User: What is the target, and where does the binder sit?

Advisor: The target is Protease I, or possibly one domain of it. The site is a largely helical surface, with a nonpolar patch bordered by polar and charged residues.

User: Here is the target sequence: MTVRVAVLAADGTEEIELTSPVAVLRVAGAEVTIISLQKGEFQAVKGDIYPSNRITAERAVADSSPADYDALLLPGGVFSPDKLRMDPVAVDFIRDLATAGKPVATICHGSQSLIEAGVLQGRRGTSWPAIRTDLANAGATWVDEAVVIDGNLLFSRSPDDLDAFNPAIVKHFGLAG

And the starting 75-residue minibinder: RRRRRRSRRERRREEKLEFLIYAATFNAKLEYYDDDEDDDPESRLFRELYKETRGYSAEELREAFLELYEEYRAR

The predicted pose of the binder on its target:
């Protein structure tokens, strides 16, 4: 059975935090759908503030059903999670996948969307260090490690963690066999 | 003998997956970072692969990475 992965991001996503794991998931055999607030192109960034390539979203989140996906990837970047967490449809999509117990992987600031979805109480996790206090206020225990897995939730901190993050999400999403 | 063939096939599949993950991760780093360490033979090889595979589909990338994997096994 082919694993169907939703990748949810918006303008301001850190490009490598989307493109690197997406490439890995695809060569590992996943069927990956890039979803954003609208269908079509959105702007990625490099180093949080420099526009880089544009990414094409195949679907708007408003046209997407959690039931159609087996796993969720939430890349970081400063602005992307900031925009996603203000959209109730995006937050509901994330919450539904997470509360259904489906694998969720996030990196850097991406866990801000999980804060908004209200799914971090009692969890161990990590993130970009600057939002450590935000995760703690949301009820999580913040751990400074390259990969933290708590049940269906998997967390990493930054692009420097991609060497650990990418093999971990392949396993976490059931693609390692 | 039958056990050894199946175990060898299983090990080879695991090795291929690990290499695909490694290659895809490394390829994305070359695209993202302005890497100025050009002297490493391994980095040169992956940099050449990256230039040749720009615009490849996921299946094309997988095939290219598996060809490189076979070269790695030969050393």

Advisor: All structures and binding effects discussed here are computed, not observed. Each variant mutates the template, meaning the best binder so far.

User: If we introduce Y32F, D34N, L61R and R62K, should we expect improvement?

Advisor: No, expect a steep decline, with no reliable placement on the target. Binder Tyr32 hydrogen-bonds to target Glu14 and the Gly47 backbone, and phenylalanine lacks its hydroxyl. Binder Arg62 bonds to the backbone of target Val27, which lysine may reach less well. The four effects cannot be separated.

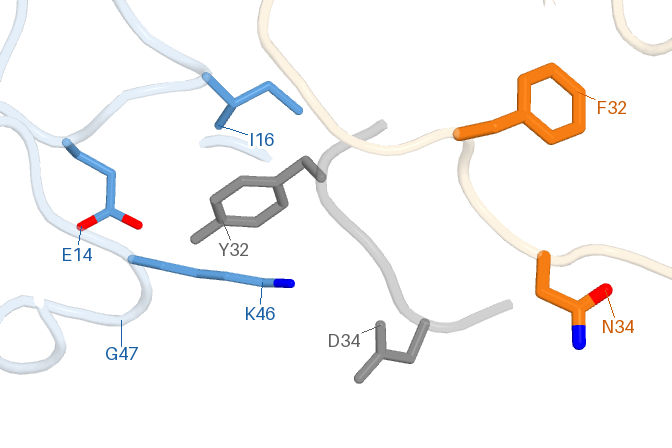
Y32F and D34N superimposed on the template near target Glu14, Ile16, Lys46 and Gly47, with old side chains gray, new ones orange and target residues blue. Each close-up shows one of several predicted models, with close polar atoms joined by dashes; the discussion ignores those that don't recur across predictions.

User: Does the L20A, I21M, A28S, E31Q version bind better than the template?

Advisor: No, predicted binding falls sharply, and the pose is uncertain. Binder Ile21 nestles among target Val24, Asn166, Pro167 and Val170, where flexible methionine may fit less snugly. Removing binder Glu31's charge near target Glu15 does not rescue the combination.

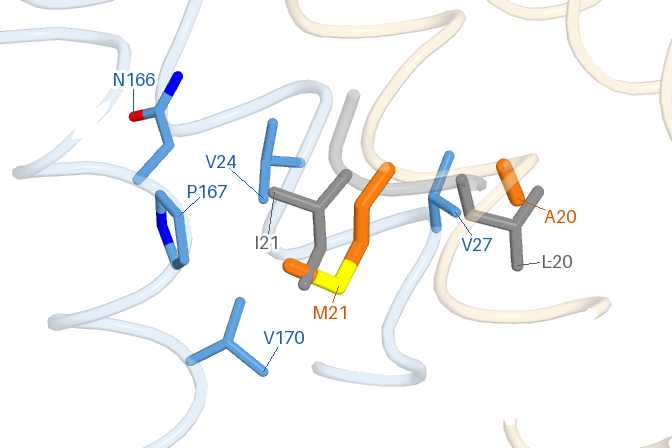
I21M and L20A beside target Val24, Val27, Asn166, Pro167 and Val170.

User: What happens to binding with E15R and D34G?

Advisor: It is predicted to improve, so this becomes the template. Neither position, in the binder's first helix and the following loop, touches the target steadily before or after. Contacts do not explain the gain.

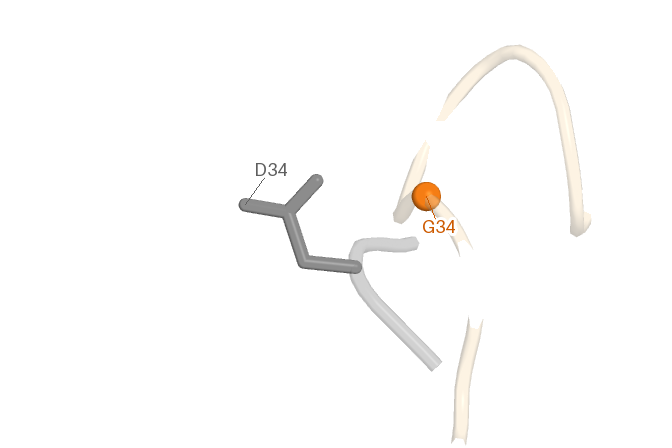
D34G with the two designs superimposed and no target residue close enough to draw.

User: Is Y22K, Y33S, F46L better, worse or the same?

Advisor: Much worse, by prediction. Binder Tyr33 rests against target Ile16, a contact the small serine loses. The other two positions make no steady target contact, though losing their rings might affect the binder's fold.

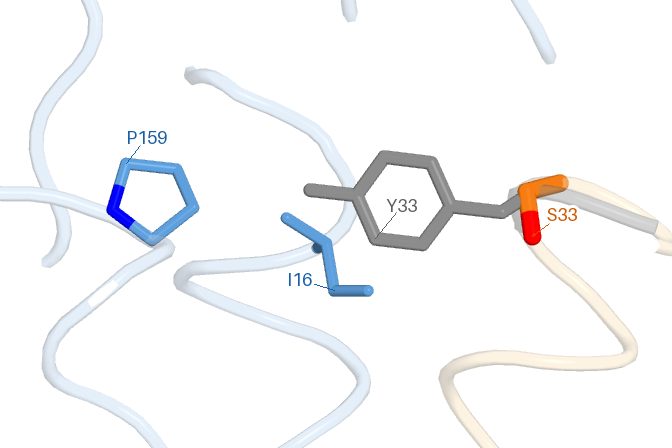
Y33S near target Ile16 and Pro159.

User: Should we expect L20W and A24Q to help?

Advisor: No, expect a large drop and no dependable pose. Binder Ala24 lies against target Ala23 and Val24, so glutamine probably crowds a tight, nonpolar spot. Tryptophan also adds bulk where binder Leu20 only grazes target Val27.

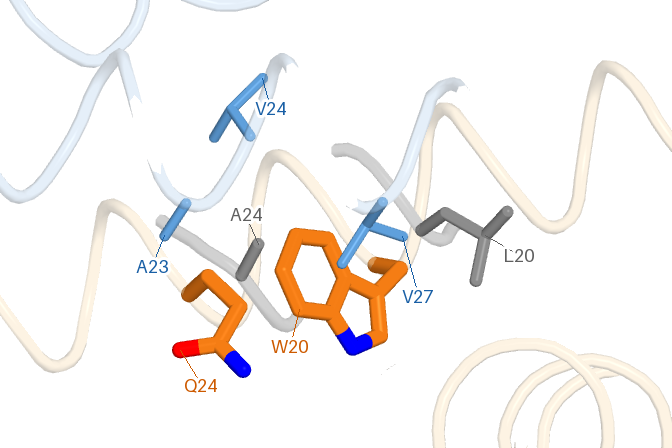
A24Q and L20W facing target Ala23, Val24 and Val27.

User: Compared with the template, does A24R, T25I, Y32H bind better?

Advisor: No, modelled binding is far weaker, with no settled position. Arginine puts bulk and charge at binder position 24, isoleucine cannot keep binder Thr25's hydrogen bond to target Asn166, and histidine shrinks the ring lying against target Ile16. Any could contribute.

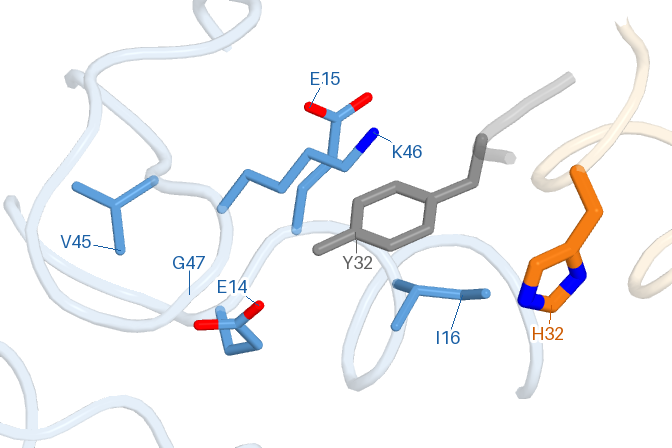
Y32H superimposed on the template near target Glu14, Glu15, Ile16 and Lys46.

User: What happens with A58L and R62Q?

Advisor: Predicted binding gets much weaker, and the placement becomes doubtful. Both lie in the binder's third helix. Leucine may be too large where binder Ala58 meets target Arg26, and glutamine may not reproduce binder Arg62's packing and hydrogen bond with target Val27.

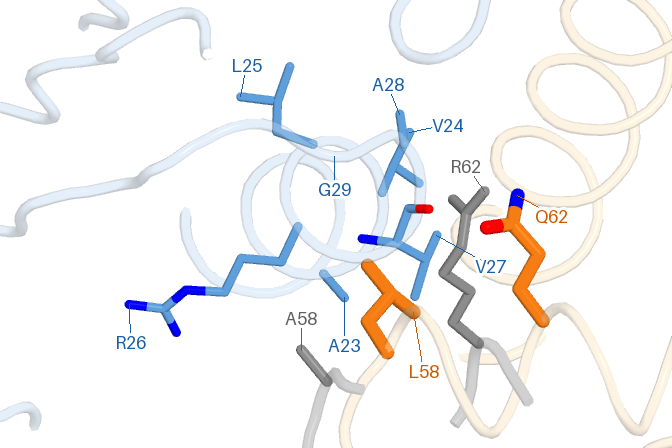
A58L and R62Q superimposed on the template near target Arg26 and Val27.

User: Is R13E, L17P, A28D better, worse or the same?

Advisor: Far worse in the prediction, which finds no convincing pose. Binder Leu17 contacts target Ala28, Val170 and Ala176, and proline there probably disrupts the first helix. Aspartate also puts charge where binder Ala28 meets target Ser20.

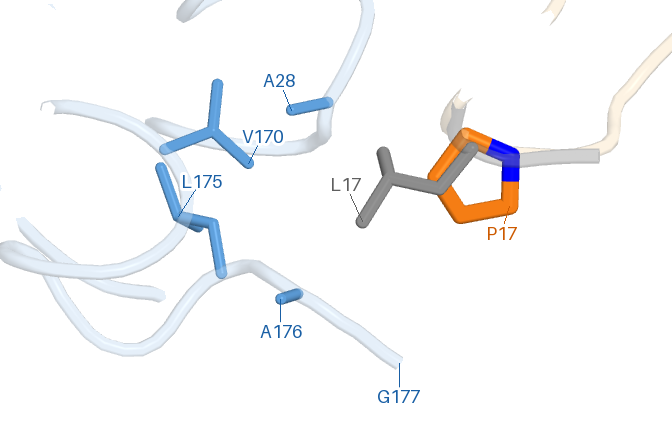
L17P near target Ala28, Val170 and Ala176.

User: Should L20N with Y32L improve the binder?

Advisor: No, expect a severe decline and an unresolved pose. Leucine cannot keep binder Tyr32's hydrogen bond to target Glu14 or match its flat surface against target Glu15, Ile16 and Lys46. Asparagine, a poor helix former, also brings polarity near target Val27.

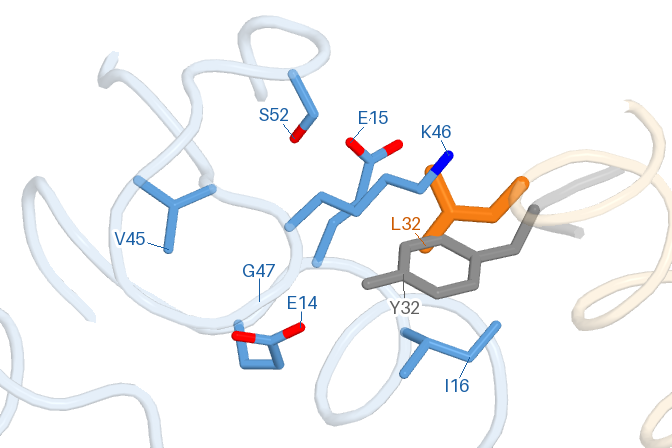
Y32L near target Glu14, Glu15, Ile16 and Lys46.

User: Does pairing K29Q with Y32L bind better than the template?

Advisor: No, computed binding drops steeply, without a trustworthy pose. Besides losing the ring, this removes the charge behind binder Lys29's salt bridge to target Asp163. The shared Y32L is a suspect in both variants, but is never isolated.

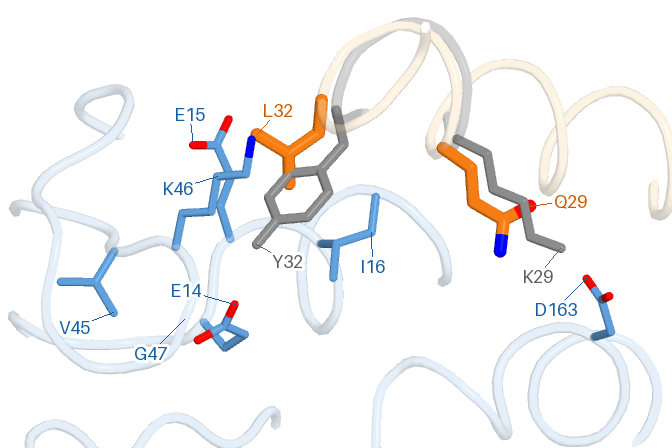
Y32L and K29Q near target Ile16, Lys46 and Asp163.

User: What happens if we go with K16R, L17F, N27Y and R73E?

Advisor: Predicted binding improves, and all four enter the template. Binder Phe17 keeps leucine's contacts and adds target Leu175, plausibly filling the nonpolar patch better. The other three make no steady contact, though credit remains shared. Elsewhere, binder Leu20 and Ala24 settle against target Val27, while binder Tyr33 leaves target Ile16. Binder Tyr32 loses its hydrogen bonds to target Glu14 and Lys46, suggesting those are dispensable.

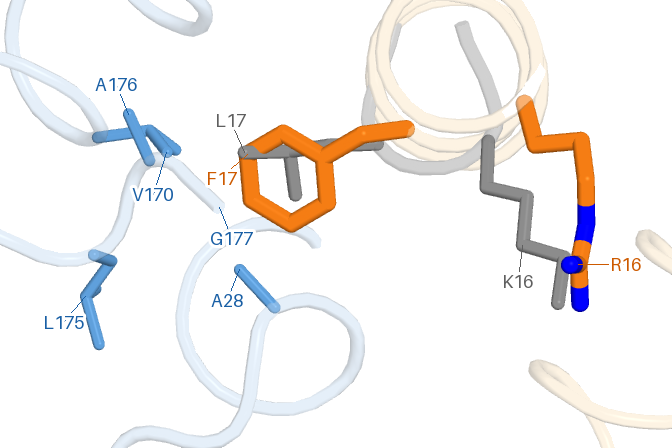
L17F and K16R near target Ala28, Val170, Leu175 and Ala176.

User: Is A28L, K29L, Y32F, F65W better, worse or the same?

Advisor: Much worse, as modelled, with no clear docking position. The salt bridge to target Asp163 becomes impossible, and larger side chains may crowd target Ser20 and Val27, which binder Ala28 and Phe65 respectively touch.

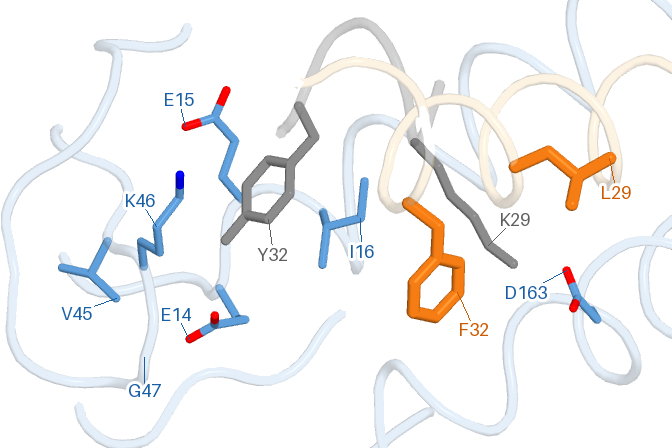
Y32F and K29L superimposed on the template near target Ile16, Lys46 and Asp163.

User: Should we expect improvement from A24H, T25V and K29I?

Advisor: No, expect a major decline and an uncertain pose. Valine and isoleucine cannot make the polar links to target Asn166 and Asp163. Histidine probably fits poorly where binder Ala24 meets target Val24 and Val27.

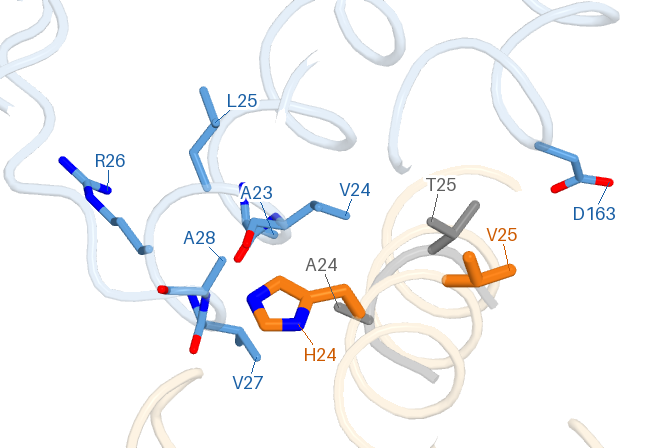
T25V and A24H superimposed on the template near target Val24, Val27 and Asp163.

User: Does the L20A, E31D, F46L version bind better than the template?

Advisor: Yes, predicted binding improves, making this the template. Binder Ala20 only brushes target Val27, where leucine packed, and the other two positions have no steady contact, so the interface offers no clear explanation. L20A and F46L each appear in earlier, much weaker variants, suggesting their companions or context matter.

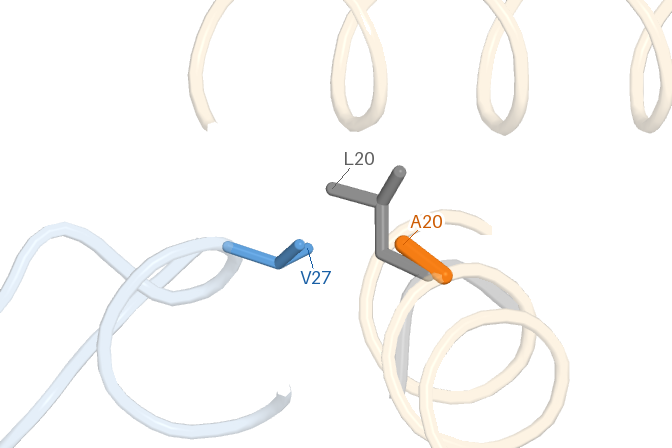
L20A beside target Val27.

User: What happens with I21V, K29D, A58S and F65Y?

Advisor: Binding is predicted to weaken greatly, leaving no reliable pose. Aspartate likely repels target Asp163, and valine offers less surface than binder Ile21 to the patch around target Val24. The other mutations add hydroxyls beside target Arg26 and Val27.

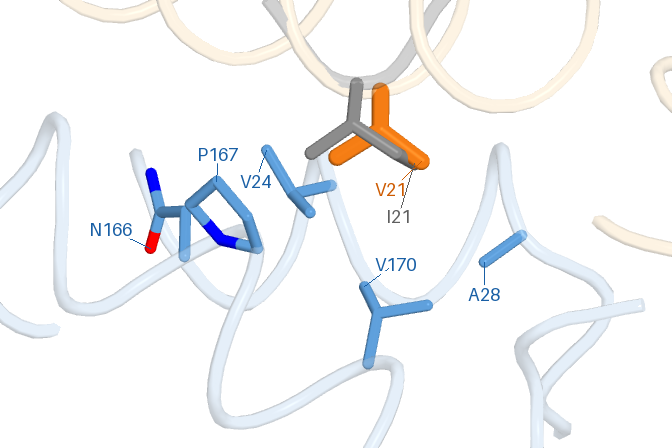
I21V among target Val24, Ala28, Asn166, Pro167 and Val170.

User: Is A28F, Y32Q, A58P, R62Y better, worse or the same?

Advisor: Far worse, the prediction says, with placement again unclear. Phenylalanine may collide with target Ser20, and glutamine removes the ring against target Ile16. Proline could distort the binder's third helix, while tyrosine may lose the bond to target Val27.

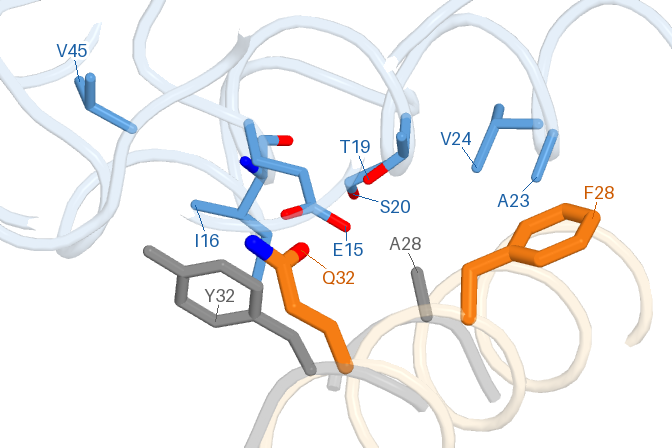
Y32Q and A28F superimposed on the template near target Glu15, Ile16 and Ser20.

User: Which design is best overall?

Advisor: The one carrying E15R, K16R, L17F, L20A, N27Y, E31D, D34G, F46L and R73E. Its predicted binding is far better than the start's, with a confidently modelled interface.

Its sequence is: RRRRRRSRRERRRERRFEFAIYAATFYAKLDYYGDDEDDDPESRLLRELYKETRGYSAEELREAFLELYEEYEAR

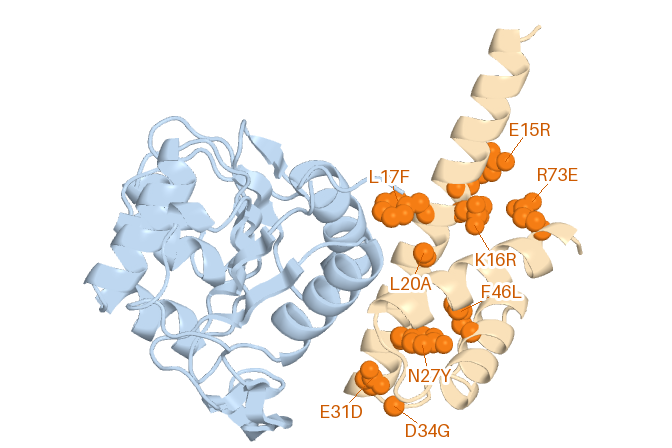
The final complex, with the target pale blue, the binder pale orange and side chains differing from the start as orange spheres.

User: What does this target want from a binder?

Advisor: The predictions favor a nonpolar core, with binder Phe17 against target Val170 and Leu175, and binder Ile21 against target Val24 and Pro167. They favor small alanines at binder positions 24, 28 and 58, where the surfaces meet closely.

Around that core, they favor binder Thr25 hydrogen-bonding to target Asn166, binder Lys29 pairing with target Asp163, and the rings of binder Tyr32 and Tyr33 against target Ile16. Binder Arg62 and Phe65 cover target Val27, with the arginine also bonding to its backbone.

They disfavor bulk at those three alanines, prolines in the contacting helices, and loss of the positive charge facing target Asp163. Since every variant combines mutations, each preference remains an inference.